Q: The target is UPF0201 protein DRN85_10725 from Methanosarcinales, with this sequence: MRLKLRVSALVYPTESKELVRRAIETLFPDLHFRETMEERGLCRIIGEGDESNLRVFHRRLREERILAAVRTVFERARGNSSLEFMLNKQAATVGVISFPADAEREPLGTIEVTIEAEELERVIDWLAPPTTERKPAFEIEL

The starting nanobody, numbered sequentially along its chain, is: QVQLVESGGGLVQPGRSLRLSCAASGYISDILYMAWYRQAPGKQRELVASILKDGTPNYADSVKGRFTISRDNGKNTVYLQMNSLKPEDTAVYYCNVNLSNYWGQGTQVTVSS

Folding the sequences together gives this model.
Amino acid sequence: MRLKLRVSALVYPTESKELVRRAIETLFPDLHFRETMEERGLCRIIGEGDESNLRVFHRRLREERILAAVRTVFERARGNSSLEFMLNKQAATVGVISFPADAEREPLGTIEVTIEAEELERVIDWLAPPTTERKPAFEIEL
Amino acid sequence: QVQLVESGGGLVQPGRSLRLSCAASGYISDILYMAWYRQAPGKQRELVASILKDGTPNYADSVKGRFTISRDNGKNTVYLQMNSLKPEDTAVYYCNVNLSNYWGQGTQVTVSS
């Protein structure tokens, strides 16, 4: 196991729990889901997995040709051994990777992603390597 | 507090076309996402097509190239143009907004030779 993946979202009272889970699964298939109750009675669904659950996300990053922008987001969001970022919940339903410009303007919340790894720099290079002319400068394996 | 009304279904022969529409009404502050789902007897409800507020669409593989989703943000309405219909497209079609737990009655599409 090269990394530990956690993907979660709040499910608001007007939302379908099943449809929110499917939005997560569109980008992160085959997660092991559980639920918790948050403050104010909101449900939070939590998916857990490893690098194998990032295969679609990894592919979509290249198909959308956003590696340079994503690398900038990751380098600003990283800690020593963990990386945390948010994705637009509705965009995920259509397989689109979109980082919220203003998280406070997401009325139905976001998809929250946490990646923990001992070799976090290698994970970042695997997901979003540096680019030259919108192409990865290299590709590695985990 | 949201009402969804689907229309445009019917009985058609294979190869023909239908256009579905769905109007969303009630208290809705911002429709970020609209979608068409379908459910055949004995099957789970499945996503057919979806469209974001900015017009970005997505399609199930089984309908790509045949179906076109569009939306009119001014009318809170989503459309599904269904061309080259096949018997396997037979289902009740439902629309959804914002991944909500609200569903309308749906509209029946039957494709039969």

A: All the structures and binding effects here are computed, with none measured.

Q: What happens when the binder's Leu52, in CDR2, changes to Asn?

A: Predicted binding is greatly reduced. Leu52 rests against the target's Gln90, Ala91 and Val94, and with Asn the binder has no reliable placement. A small polar amide is probably a poor partner for this largely nonpolar stretch of helix.

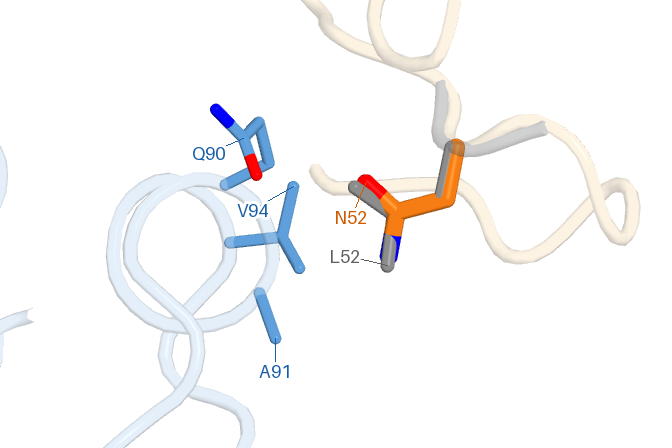
Leu52 to Asn is overlaid on the earlier pose near Gln90, Ala91 and Val94, with the old side chain gray, the new one orange and target residues blue. The close-ups each come from a single predicted structure, whose polar contacts are dashed; some don't hold up in repeat predictions, and the text doesn't count them.

Q: And Leu52 to Tyr?

A: Computed binding again drops sharply, and the pose is uncertain. Tyr offers plenty of nonpolar surface, but its long, flat ring may not fit where Leu does.

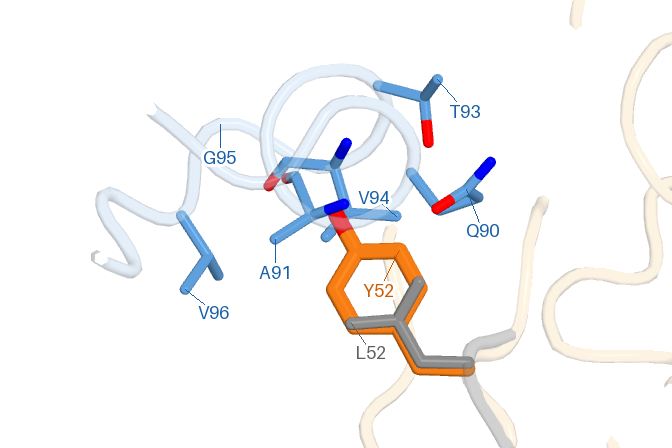
Leu52 to Tyr is overlaid on the earlier pose beside target Gln90, Ala91 and Thr93 through Val96.

Q: What about Thr56 to Asn, also in CDR2?

A: Predicted binding is essentially unchanged. Thr56 only grazes the target's Val96, and Asn makes no lasting contact, so little seems to be at stake here. The starting sequence remains the working design.

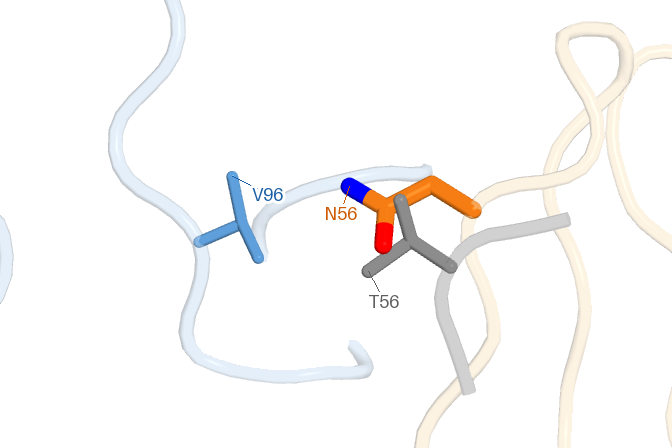
Thr56 to Asn is shown with target Val96.

Q: How does Asn98 to Ile, in CDR3, fare?

A: Predicted affinity is much lower. Asn98 lies against the target's Leu108, which might seem to invite a hydrophobic partner, yet the mutant has no dependable pose. That contact does not explain the loss; Asn may help shape CDR3.

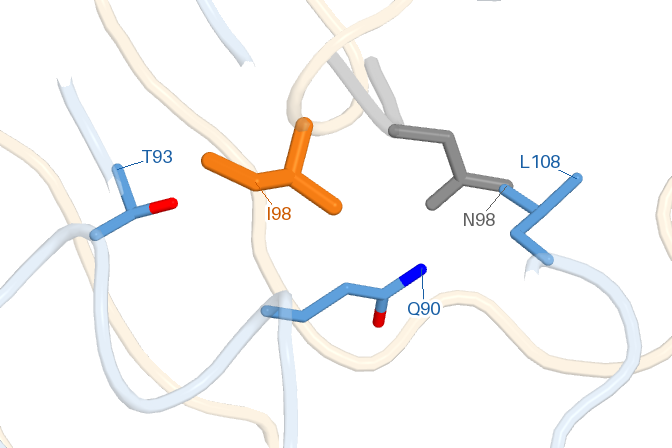
Asn98 to Ile is shown with target Gln90, Thr93 and Leu108.

Q: What does Leu99 to Gly do?

A: It greatly reduces predicted binding. The binder's Leu99 bridges two target helices, touching Leu19 and Val20 on one and Lys89 and Thr93 on the other, while its backbone hydrogen-bonds to that of Ser16. Gly has no side chain to span them and makes loops more flexible, which may be why no clear pose emerges.

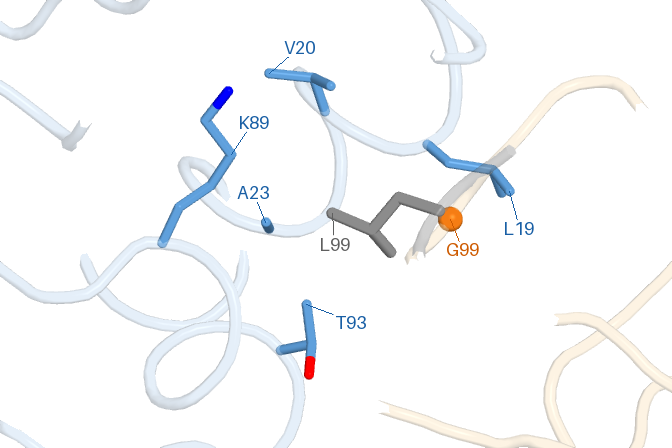
Leu99 to Gly is overlaid on the earlier pose among target Leu19, Val20, Ala23, Lys89 and Thr93.

Q: And Asn96 to Ile, at the base of CDR3?

A: Computed binding goes down steeply. Asn96 just brushes the target's Leu19, yet the mutant cannot be placed with confidence. So faint a contact cannot account for this, and a role in supporting the loop is only a guess.

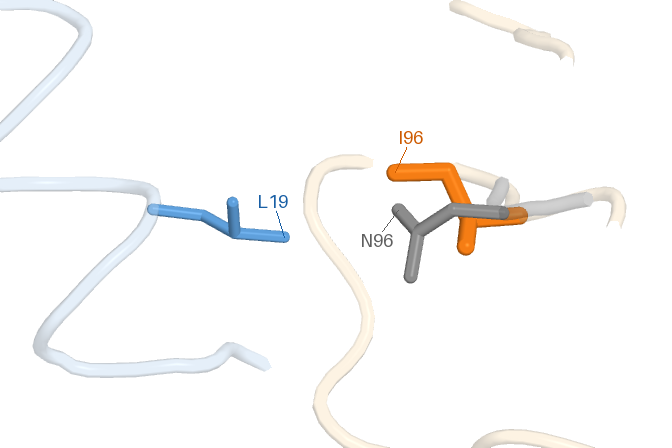
Asn96 to Ile is shown with target Leu19.

Q: What comes of Asn101 to Ile, further along CDR3?

A: Predicted binding is greatly improved. Asn101 hydrogen-bonds to the backbone of the target's Pro13, makes a backbone-to-backbone bond with Thr14, and lies against Glu15 and Ser16. Ile gives up the Pro13 bond but keeps the Thr14 one, and packs against Thr14 and Ser16. Covering this target loop with a nonpolar side chain, which sheds water more easily than an amide, may be worth more than the lost bond. This mutant becomes the working design.

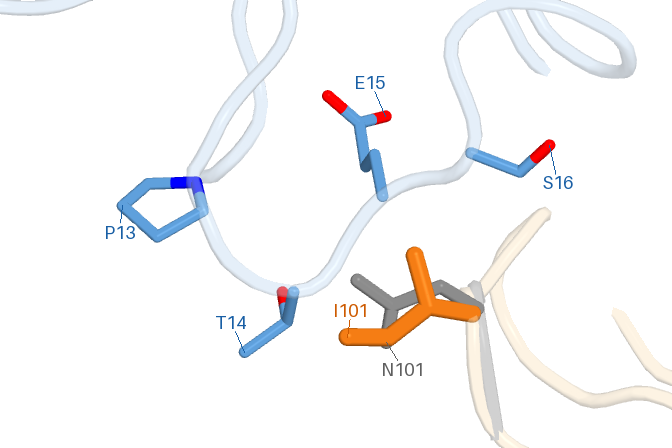
Asn101 to Ile is shown with target Pro13, Thr14, Glu15 and Ser16.

Q: With Ile101 in place, what does Leu99 to Gly do?

A: Predicted affinity is far lower here too, with no trustworthy pose. Ile101 apparently cannot make up for losing the side chain that reaches the target's Leu19, Val20, Lys89 and Thr93.

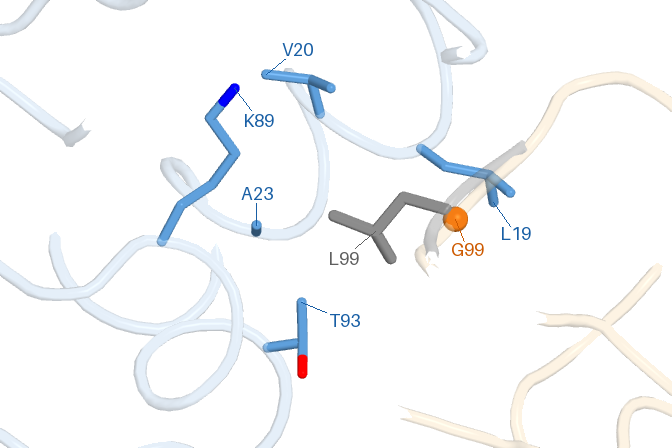
Leu99 to Gly is overlaid on the Ile101 design's pose among target Leu19, Val20, Ala23, Lys89 and Thr93.

Q: What about the residue between them, Ser100 to Tyr?

A: Computed binding falls a long way. Ser100 skims the target's Thr14, Glu15, Ser16 and Leu19, and the mutant has no settled placement. A large ring may crowd this spot and disturb the backbone bonds on either side.

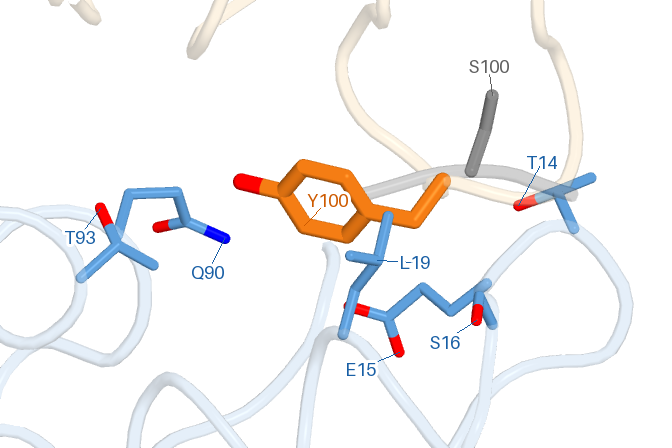
Ser100 to Tyr is overlaid on the earlier pose near target Thr14, Glu15, Ser16, Leu19, Gln90 and Thr93.

Q: Back in CDR2, how does Leu52 to Glu turn out?

A: Predicted binding is strongly reduced. In the working design Leu52 packs against the target's Gln90 and Ala91, whereas Glu only grazes Ala91. The binder's Tyr102 also loses its contact with target Thr14. Together with Asn and Tyr, this suggests that the site prefers a nonpolar side chain of moderate size.

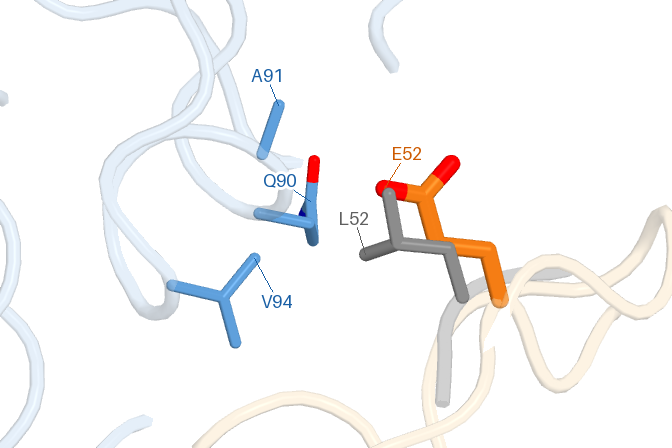
Leu52 to Glu is shown with target Gln90, Ala91 and Val94.

Q: What is the effect of Tyr33 to Met, in CDR1?

A: Predicted affinity is higher. Both side chains rest on the target's Gln90 and Thr93, and the binder's Leu99 actually loses contact with Thr93, so the contacts do not explain the gain. Flexible Met may follow the helix surface better than a rigid ring. Met33 joins Ile101 in the working design.

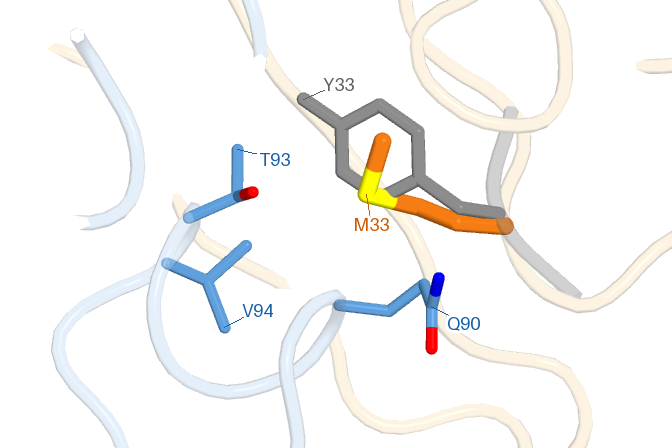
Tyr33 to Met is shown with target Gln90, Thr93 and Val94.

Q: And Leu99 to Ile?

A: Computed binding goes down. Ile keeps the backbone bond to the target's Ser16 and the packing on Leu19, Val20 and Lys89, and even adds Gln90. Touching more residues does not guarantee a better fit: Ile branches closer to the backbone, which may suit this space less well.

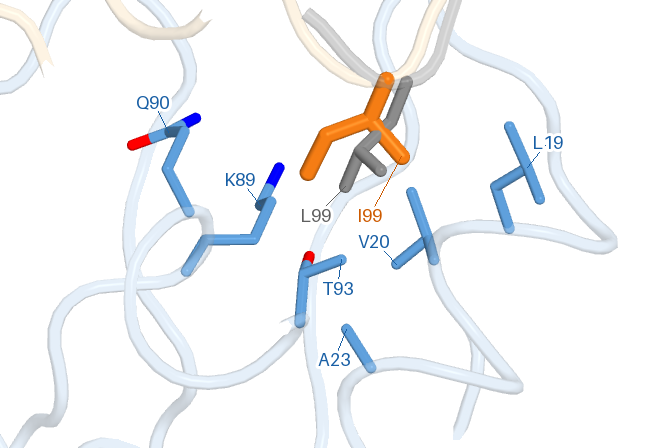
Leu99 to Ile is shown with target Leu19, Val20, Ala23, Lys89, Gln90 and Thr93.

Q: What happens with Asn58 to His, in CDR2?

A: Predicted binding is improved. In the working design Asn58 packs on the target's Val94 and hydrogen-bonds to its backbone. His keeps only the packing, and the binder's Leu99 loses contact with target Val20. These losses leave the gain unexplained, though a flat ring may cover Val94 better. His58 is carried forward with Met33 and Ile101.

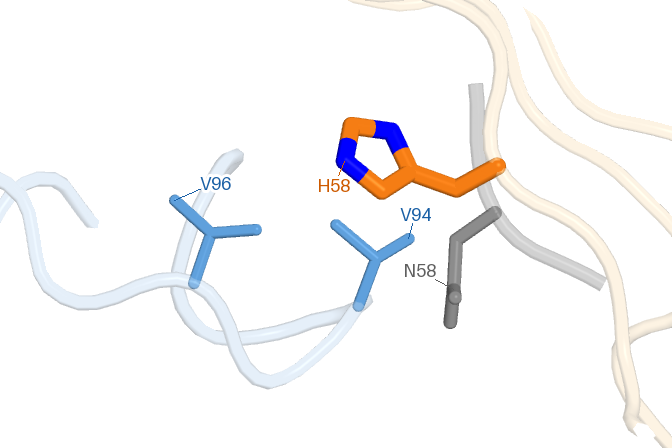
Asn58 to His is shown with target Val94 and Val96.

Q: How about Met33 to Asn?

A: Predicted affinity is much lower. Met lies against the target's Gln90 and Thr93, which Asn scarcely reaches. The binder's Leu32 also loses target Pro107 and Leu108, although Leu99 regains Val20. A short polar side chain seems unable to supply the packing that Met and Tyr provide.

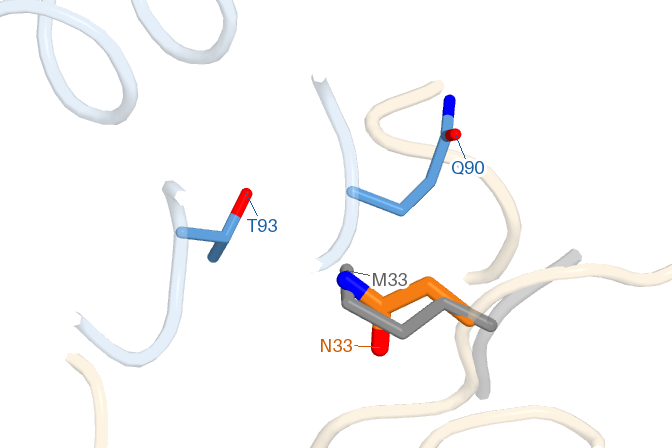
Met33 to Asn is shown with target Gln90 and Thr93.

Q: And His58 to Val?

A: The substitution reduces predicted binding. Both residues pack on the target's Val94, so the contacts do not distinguish them. Since His outdoes both Asn and Val, its size or ring shape may matter more than hydrophobicity.

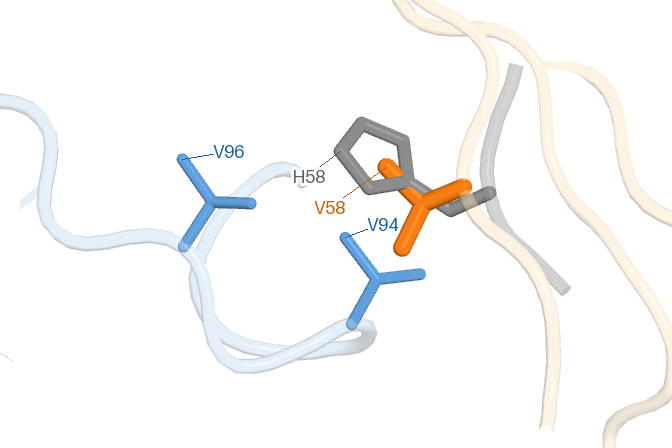
His58 to Val is shown with target Val94 and Val96.

Q: What does Asn98 to Tyr give?

A: Computed binding goes down sharply. Asn98 still sits against the target's Leu108, while Tyr leaves the pose in doubt. Both Ile and Tyr are bulkier and less polar than Asn, so the position may need a small polar residue.

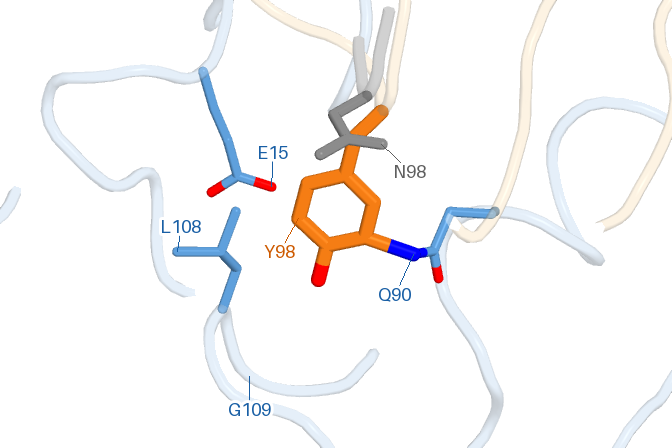
Asn98 to Tyr is shown with target Glu15, Gln90, Leu108 and Gly109.

Q: Which design is best overall?

A: It is the one combining Tyr33 to Met, Asn58 to His and Asn101 to Ile. Its predicted affinity is far higher than the start's, and its interface is modelled with confidence. Its sequence is: QVQLVESGGGLVQPGRSLRLSCAASGYISDILMMAWYRQAPGKQRELVASILKDGTPHYADSVKGRFTISRDNGKNTVYLQMNSLKPEDTAVYYCNVNLSIYWGQGTQVTVSS

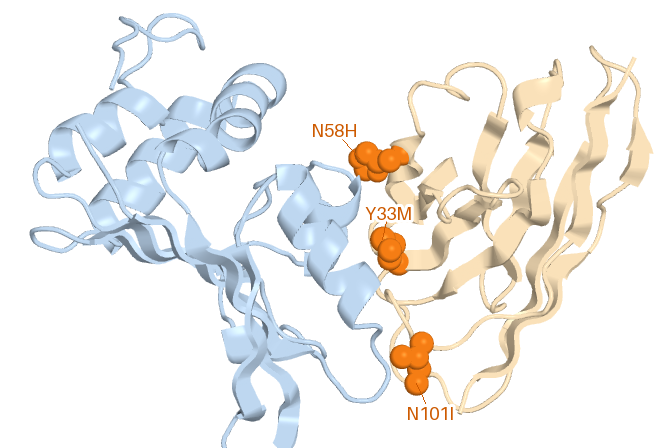
The final complex has the target in pale blue, the binder in pale orange and the side chains that differ from the start as orange spheres.

Q: What does this target want from a binder?

A: The predictions favor nonpolar packing across two target helices, with backbone hydrogen bonds to a neighboring loop. In the binder's CDR3, Leu99 does best between target Leu19, Lys89 and Thr93, while Ile101 covers Thr14 through Ser16 and Tyr102 adds contact with Thr14. The backbones of Leu99 and Ile101 bond to target Ser16 and Thr14, respectively.

Along the target helix from Gln90 to Val94, the predictions favor flexible Met at binder position 33, aliphatic Leu at 52 and the His ring at 58. Binder Leu32 reaches target Gln90, Pro107 and Leu108. In the framework, Tyr37 and Trp103 pack on target Leu19, and the Arg45 backbone bonds to Arg22, though these residues are untested.

On the binder, the predictions argue against polar, charged or aromatic replacements for Leu52, a short polar residue at 33, Val at 58, and shrinking or reshaping Leu99. They also favor keeping Asn96, Asn98 and Ser100 small and polar, since each bulkier substitution tried there brings a large computed loss despite their limited contact with the target.